# Side-chain replacements in a minibinder against an alphaproteobacterial nuclease

A tyrosine on a helix marks one side of this site on a nuclease from Alphaproteobacteria, and loops and strands rich in charged residues make up most of the rest. The structures and binding effects described here all came from computation, and none is an experimental result.

Target sequence: MQFGSDQPEAVSAAELPVAGPQDTLSATFALCGGGNRSDCVVDGDTFWLAGEKYRVLDINTPETSTPRCDREYELGQAATRRFIELLNAGPFRLESGAEETDRYGRKLRRVMRGQQSLGDVLVAEGLAENWQGFRRDWC

Starting minibinder, 84 residues: NEKKELKKVKKYYKKLYKKLKKRVEYLYENKGGMSLSDLDRILKFHDRRLRKKYKKTLGTPKGQAEYYRDKAKVLLKILDRLPQ

Predicted complex (target, then binder):
Amino acid sequence: MQFGSDQPEAVSAAELPVAGPQDTLSATFALCGGGNRSDCVVDGDTFWLAGEKYRVLDINTPETSTPRCDREYELGQAATRRFIELLNAGPFRLESGAEETDRYGRKLRRVMRGQQSLGDVLVAEGLAENWQGFRRDWC
Amino acid sequence: NEKKELKKVKKYYKKLYKKLKKRVEYLYENKGGMSLSDLDRILKFHDRRLRKKYKKTLGTPKGQAEYYRDKAKVLLKILDRLPQ
């Protein structure tokens, strides 16, 4: 439990992460469409930047392509829209974990802004979960 | 014209569905993926959702074409999610 100098957990949009001097990446993201795969978001944990496909480390978002129920689909759509907003809100940086790529060829990165990951923002807002080796039941 | 466009997008959808079905069957038999029964359930969910979305325009060729384009986008998203 955290009080005082810590940022609130379930924060509003007014408490978005603030960029620091190392946050030098910026682009205008939209939902991925037809043929262009440059600067676009696939879903809440997968995106394209400068022609490369990235998977956000350490989180899962609800499925939009193979959902188990209406609620999972709706939450996944919300996570997708929110991730687009977060990416477009300002500069960010990408940090590697233990592995560079997954078996699908996606680059595995944390998306950071200042001292906060955008993935953690999604988790705090109930739109993602920290990866636990299995898929959460969002229904 | 709108009727010709509808025929084109329906044909594209059917071709894409056959591709997805074959890929799902292969993965299920070889790598432990979803069954065709699972795929059917998922596609029925999306069809119910899309029929609701296009309820007001499904009576026209333009509305039907838009509906089929979204159906095809669903298939493409599922294909993109499957392992190679």

In the starting model, binder helix 2 placed Phe45, His46 and Arg49 against that tyrosine, target Tyr73. Binder helix 3 formed salt bridges from Asp80 to target Lys53 and from Arg81 to target Glu63, while Pro83 in the tail rested on target Arg103 and Tyr104. Every replacement below was in the binder. Each design was built from and compared with the template, meaning the best design up to that point.

## Phe45Trp/Arg81Glu

Phe45Trp/Arg81Glu was predicted to impair binding. Phe45 had packed against target Pro67, Asp70 and Tyr73, and Arg81 had paired with target Glu63. The design could not be placed reliably. A larger ring may have crowded the first patch, or the new acid may have repelled Glu63.

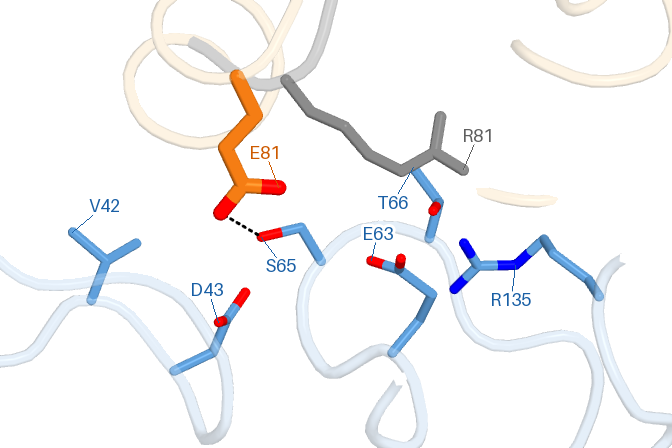
Arg81Glu near target Asp43, Glu63 and Arg135, with the old side chain gray, the new one orange and target residues blue. Throughout, dashed lines are the polar contacts of just the one model drawn; the discussion ignores those that don't recur across predictions.

## Arg41Glu/Arg49Lys/Asp80Ser/Gln84Ile

Predicted binding was much weaker with Arg41Glu/Arg49Lys/Asp80Ser/Gln84Ile. Arg41 in helix 2 and Gln84 in the tail had only grazed the target, but Arg49 had hydrogen-bonded to target Tyr73 and Asp80 had paired with target Lys53. Shortening the former or neutralizing the latter could have been costly, though no dependable complex emerged to show it.

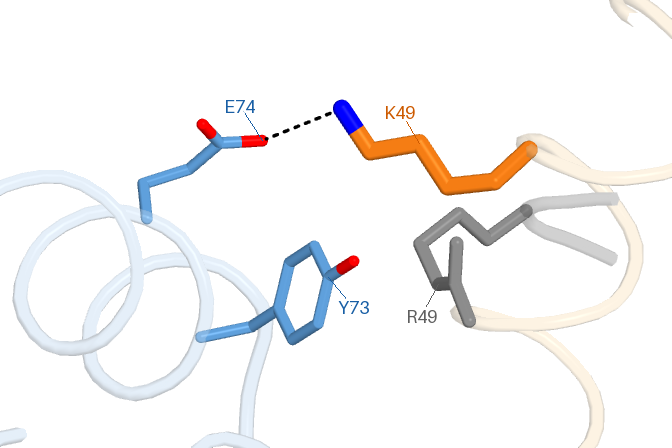
Arg49Lys beside target Tyr73 and Glu74.

## Ile42Phe

Ile42Phe alone weakened predicted binding. The branched isoleucine in helix 2 had rested on target Thr66, whereas the new design's position was uncertain. A rigid aromatic ring may have fitted poorly against that loop.

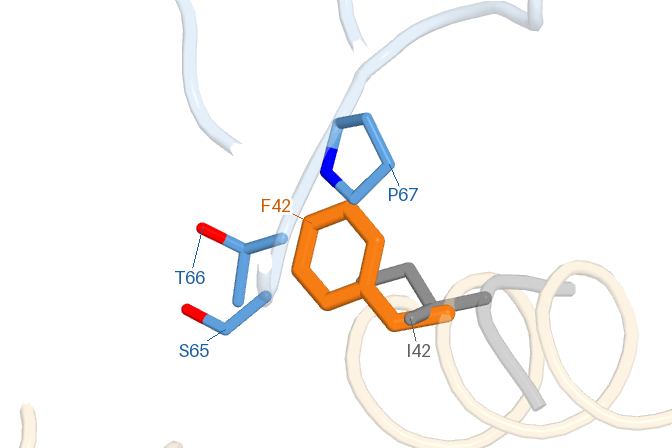
Ile42Phe with target Ser65, Thr66 and Pro67.

## Phe45Trp/Arg81Gln/Leu82Trp/Gln84Ile

Phe45Trp/Arg81Gln/Leu82Trp/Gln84Ile was predicted to impair binding. It enlarged the ring beside target Tyr73, removed the charge facing target Glu63, and altered tail residues that had brushed target Tyr104. The modelled arrangement was unreliable, and the effects could not be separated.

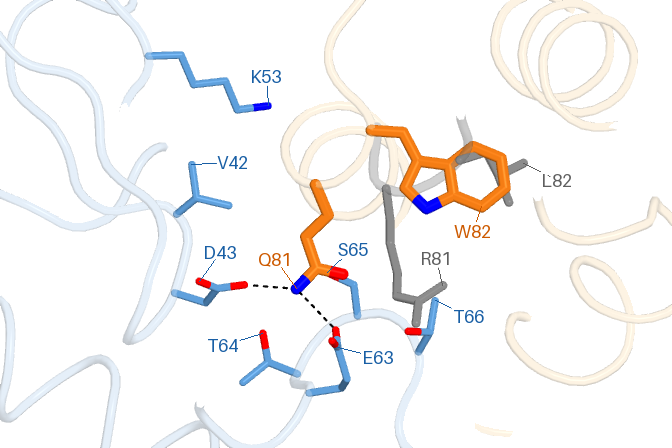
Arg81Gln and Leu82Trp with target Asp43, Lys53, Glu63 and their neighbours.

## Lys73Asn/Lys77Asn

Predicted binding was stronger with Lys73Asn/Lys77Asn, and this design became the template. In helix 3, Lys73 had made no lasting contact and Lys77 had skimmed target Ser65. Asn73 hydrogen-bonded to the target's Cys32 backbone and Arg37, and lay against its Gly33 and Gly34. Asn77 also hydrogen-bonded to Arg37 and packed against target Val42.

Short, neutral amides probably suited the surroundings of an arginine better than positive lysines did, though neither replacement was tried alone. The gain came despite the loss of binder Arg48's salt bridge to target Asp70.

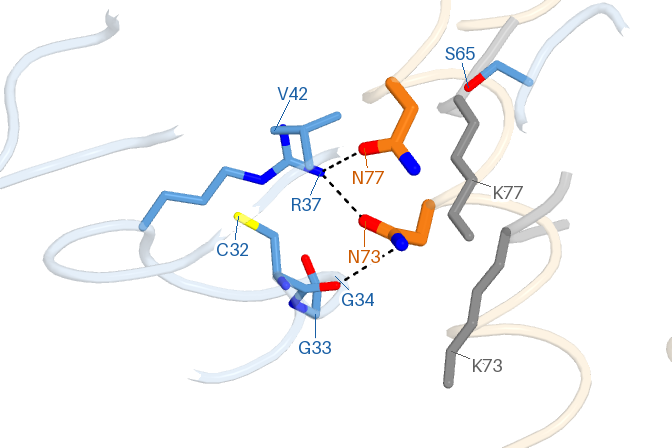
Lys73Asn and Lys77Asn with target Cys32, Gly33, Gly34, Arg37, Val42 and Ser65.

## His46Ser/Ile78Leu/Arg81Ile/Leu82Phe

His46Ser/Ile78Leu/Arg81Ile/Leu82Phe was predicted to impair binding severely. In the template, His46 had hydrogen-bonded to the backbone of target Ser65, Ile78 in helix 3 had lain on target Ser65 and Thr66, and Arg81 had reached target Asp43, Asp45 and Glu63. No clear binding mode remained. Placing a hydrocarbon among those acids was one plausible cause, and shrinking His46 was another.

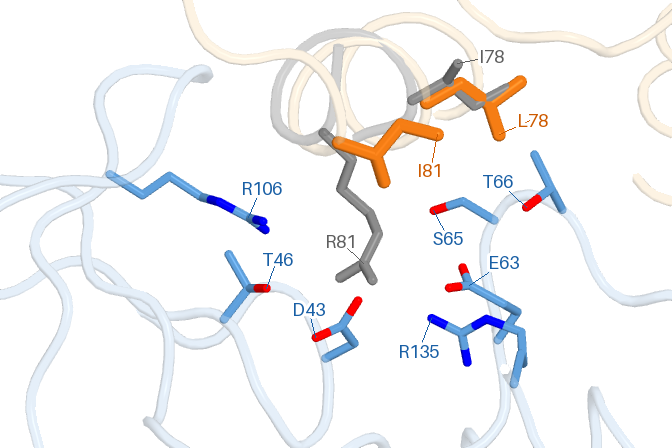
Arg81Ile and Ile78Leu, laid onto the template's pose, near target Asp43, Glu63, Ser65 and Thr66.

## His46Asn

His46Asn by itself made predicted binding much weaker. Besides its hydrogen bond, the histidine had packed against target Ser65 and Tyr73. Asparagine can form hydrogen bonds but lacks the ring and some of its reach, so shape probably mattered here, although the new contacts could not be assigned.

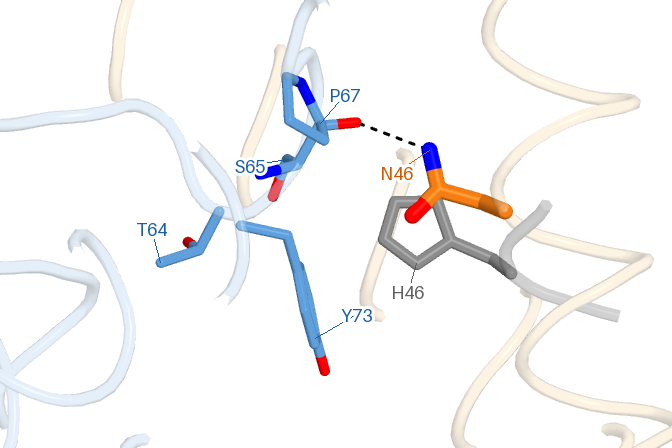
His46Asn among target Thr64, Ser65, Pro67 and Tyr73.

## Pro83Met

Pro83Met was predicted to improve binding and joined the two asparagines in the template. The proline had rested on target Tyr104, yet methionine found no steady partner, and binder Asn77 lost its hydrogen bond to target Arg37. The contacts did not explain the gain.

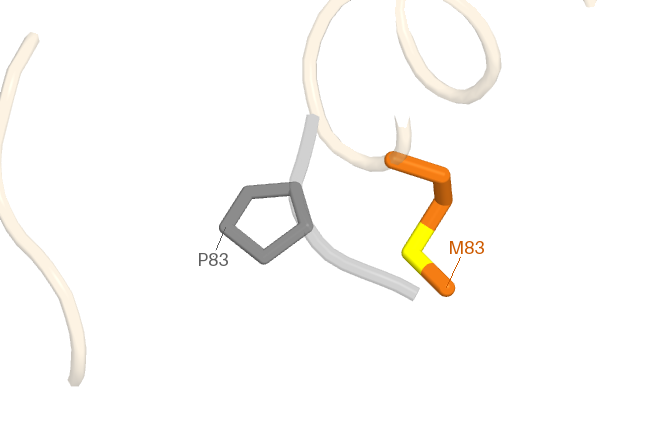
Pro83Met, with the old binder laid onto the new pose and no target residue close enough to draw.

## Asn77His

With Asn77His, predicted binding was weaker. In this template Asn77 only brushed target Ser65, and histidine did the same, so the contacts offered no reason for preferring the smaller amide.

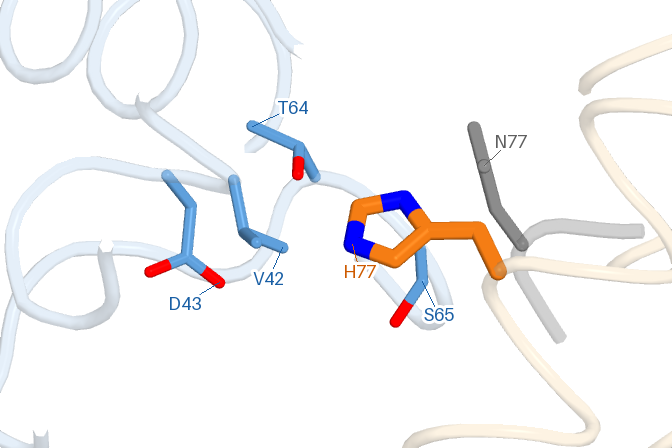
Asn77His near target Val42, Asp43, Thr64 and Ser65.

## Phe45Tyr

Phe45Tyr was predicted to impair binding greatly. It added just a hydroxyl to the ring lying against target Pro67, Asp70 and Tyr73, yet the binder no longer had a well-defined position. The patch may have lacked room for that group or made its burial costly.

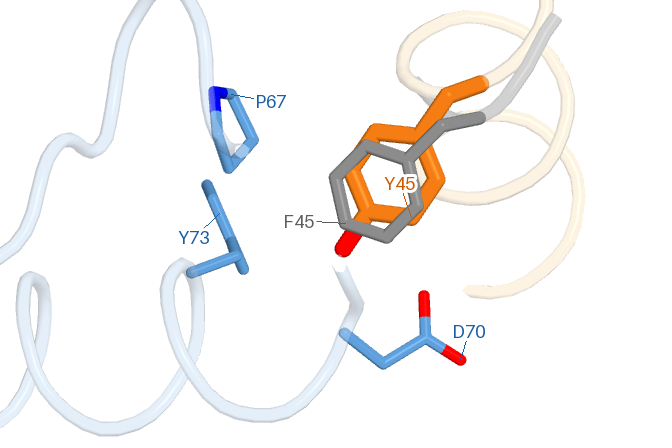
Phe45Tyr with target Pro67, Asp70 and Tyr73.

## Ile42His/Asp80Trp

Ile42His/Asp80Trp gave far weaker predicted binding. Ile42 had packed against target Thr66, and Asp80 had formed salt bridges with target Arg37 and Lys53. No trustworthy complex resulted. Either a polar ring beside the threonine or a bulky, uncharged one between the basic residues could have been responsible.

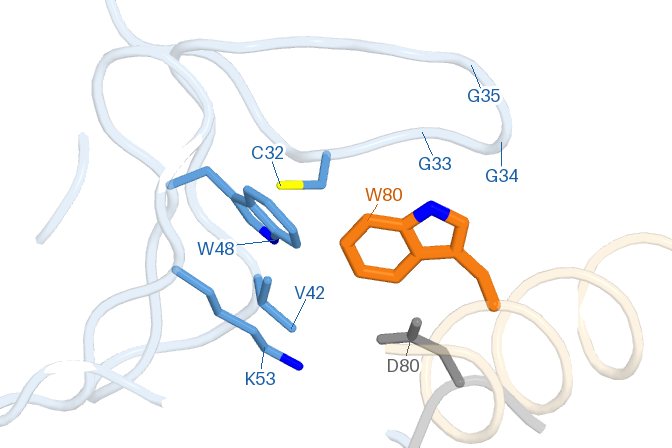
Asp80Trp near target Cys32, Gly34, Val42, Trp48 and Lys53.

## Arg41Gly/Ile42Val/Arg49Pro/Asn77Asp

Predicted binding was far weaker for Arg41Gly/Ile42Val/Arg49Pro/Asn77Asp. Proline could not supply Arg49's hydrogen bond to target Tyr73, valine offered target Thr66 less surface, and aspartate added a charge near target Ser65. Glycine and proline also tend to destabilize helices, so helix 2 may have suffered, but the model was too uncertain to tell.

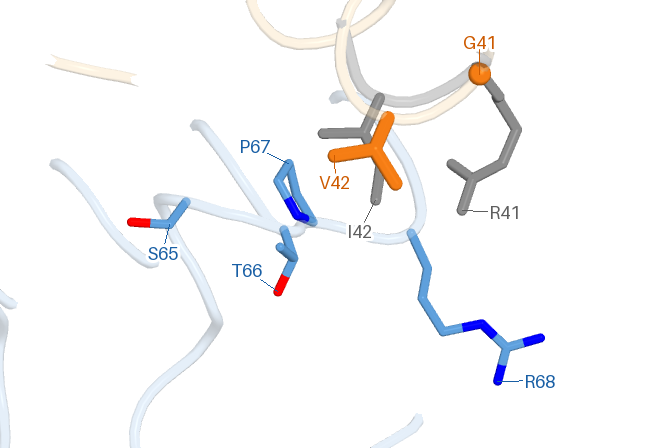
Ile42Val and Arg41Gly, laid onto the template's pose, beside target Ser65, Thr66, Pro67 and Arg68.

## Ile42Gln/Gln84Trp

Ile42Gln/Gln84Trp was predicted to impair binding sharply. Ile42 had lain against target Thr66 and, in this template, Gln84 against target Tyr104. The new interface could not be established. Lost nonpolar packing at position 42 was a reasonable suspect, as was the bulkier tail.

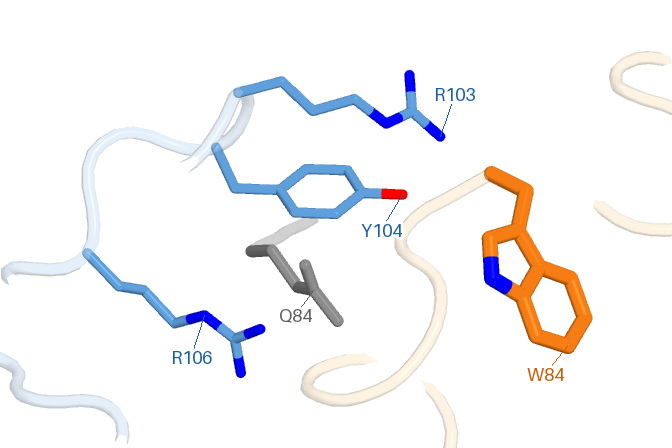
Gln84Trp, laid onto the template's pose, near target Arg103, Tyr104 and Arg106.

## Asp80Asn/Gln84Val

Asp80Asn/Gln84Val left predicted binding much weaker. Asn80 still reached target Arg37 through a hydrogen bond and target Lys53 through a backbone hydrogen bond, but the salt bridges were gone. Val84 kept the packing against target Tyr104 and extended it to Gly105. The missing negative charge was therefore the likelier cause, though it was not isolated.

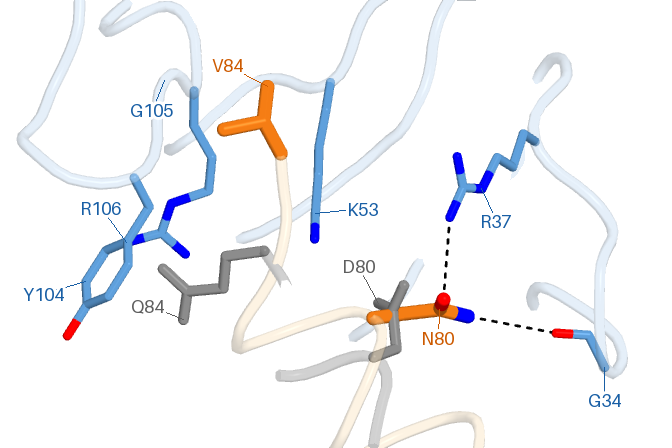
Asp80Asn and Gln84Val with target Arg37, Lys53, Tyr104 and Gly105.

## Arg49Leu/Arg81Tyr

For Arg49Leu/Arg81Tyr, predicted binding was far weaker. Leu49 still lay against target Tyr73 but could not hydrogen-bond to it, and Tyr81 traded the salt bridge for packing against target Glu63 and Thr66. Binder Met34 also left Thr66, and binder Asp80 lost its salt bridge to target Lys53. Packing apparently did not make up for the polar interactions.

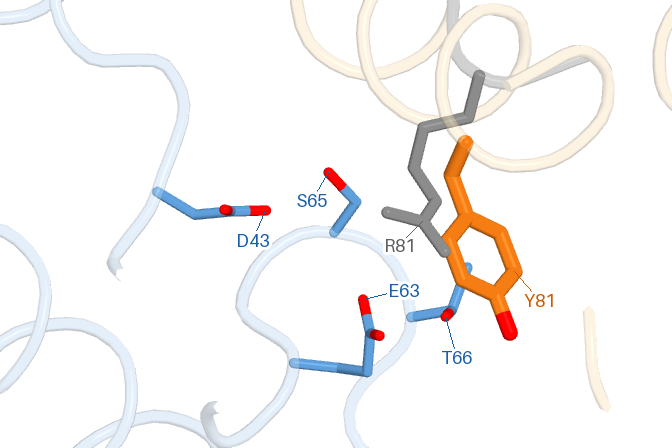
Arg81Tyr near target Asp43, Glu63, Ser65 and Thr66.

## Arg41Ile/Asp80Trp

Arg41Ile/Asp80Trp was predicted to impair binding severely. Arg41 had only grazed target Pro67 and Arg68, whereas Asp80 had paired with target Arg37 and Lys53. The design lacked a convincing placement, but its result agreed with those of the other designs that removed this acid.

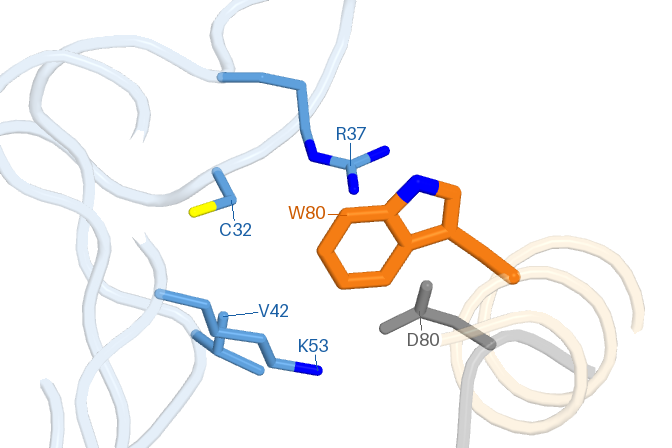
Asp80Trp with target Cys32, Arg37, Val42 and Lys53.

## Phe45Tyr/Gln84Met

Predicted binding was much weaker with Phe45Tyr/Gln84Met. The binder shifted, and Tyr45 hydrogen-bonded to target Asp70 while giving up the packing against Pro67, Asp70 and Tyr73. Residue 84 moved from target Tyr104 to Gly105. Since Phe45Tyr alone had also caused a large predicted loss, the hydrogen bond was probably a poor exchange for the ring's packing.

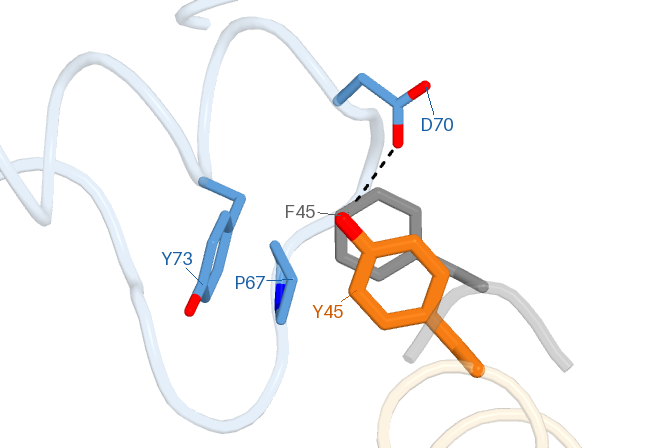
Phe45Tyr beside target Pro67, Asp70 and Tyr73.

## Lys55Leu/Arg81Lys/Met83Pro/Gln84Arg

Lys55Leu/Arg81Lys/Met83Pro/Gln84Arg was predicted to improve binding, making it the new template. Where Arg81 had paired only with target Glu63 in the preceding template, Lys81 also reached target Asp43 and Asp45, albeit near the like charge of target Arg106. The restored Pro83 rested on target Tyr104, which Arg84 merely brushed. Loop position 55 made no steady contact before or after.

The binder also shifted. Its Ile42 gained packing against target Pro67, His46 against target Ser65, and Asn73 regained its hydrogen bond to the target's Cys32 backbone, while Phe45 left target Asp70. Lysine's compact charged tip may have suited the acidic cluster, but no single replacement could be credited.

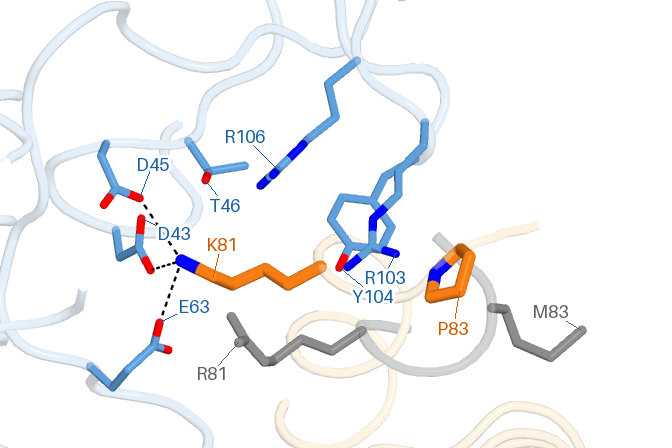
Arg81Lys and Met83Pro with target Asp43, Asp45, Glu63, Tyr104 and Arg106.

## The resulting binder

The best design overall carried Lys55Leu/Lys73Asn/Lys77Asn/Arg81Lys/Gln84Arg relative to the start, and its predicted binding was far stronger.

Final sequence: NEKKELKKVKKYYKKLYKKLKKRVEYLYENKGGMSLSDLDRILKFHDRRLRKKYLKTLGTPKGQAEYYRDKANVLLNILDKLPR

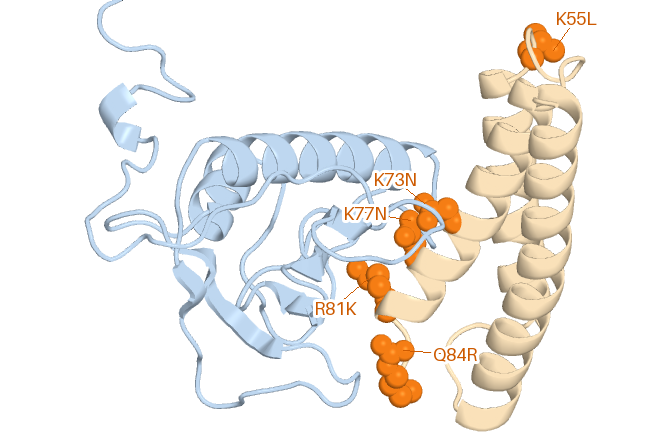
The whole final complex, with the target pale blue, the binder pale orange and side chains that differ from the start as orange spheres.

## What this target wants from a binder

On binder helix 2, the predictions favored a close fit to target Tyr73 and the Ser65 to Pro67 loop: a branched Ile42, an unsubstituted Phe45 ring, and a His46 that both packed and hydrogen-bonded. Single replacements supported each of these. Arg49, which hydrogen-bonded to Tyr73, also appeared useful but was changed only in combinations.

On helix 3, they favored complementary polarity, judging from combined replacements. Neutral Asn73 and Asn77 faced target Arg37, an acid at 80 paired with target Arg37 and Lys53 and hydrogen-bonded to Trp48, and a positive charge at 81 met target Asp43, Asp45 and Glu63. The tail's needs were less clear, since both proline and methionine at 83 appeared in improved designs.

The predictions argued against a bulky aromatic at 42, a larger or hydroxylated ring at 45, a smaller side chain at 46 and histidine at 77. Less directly, they also disfavored helix-breaking residues in helix 2 and giving up the charges at 80 and 81.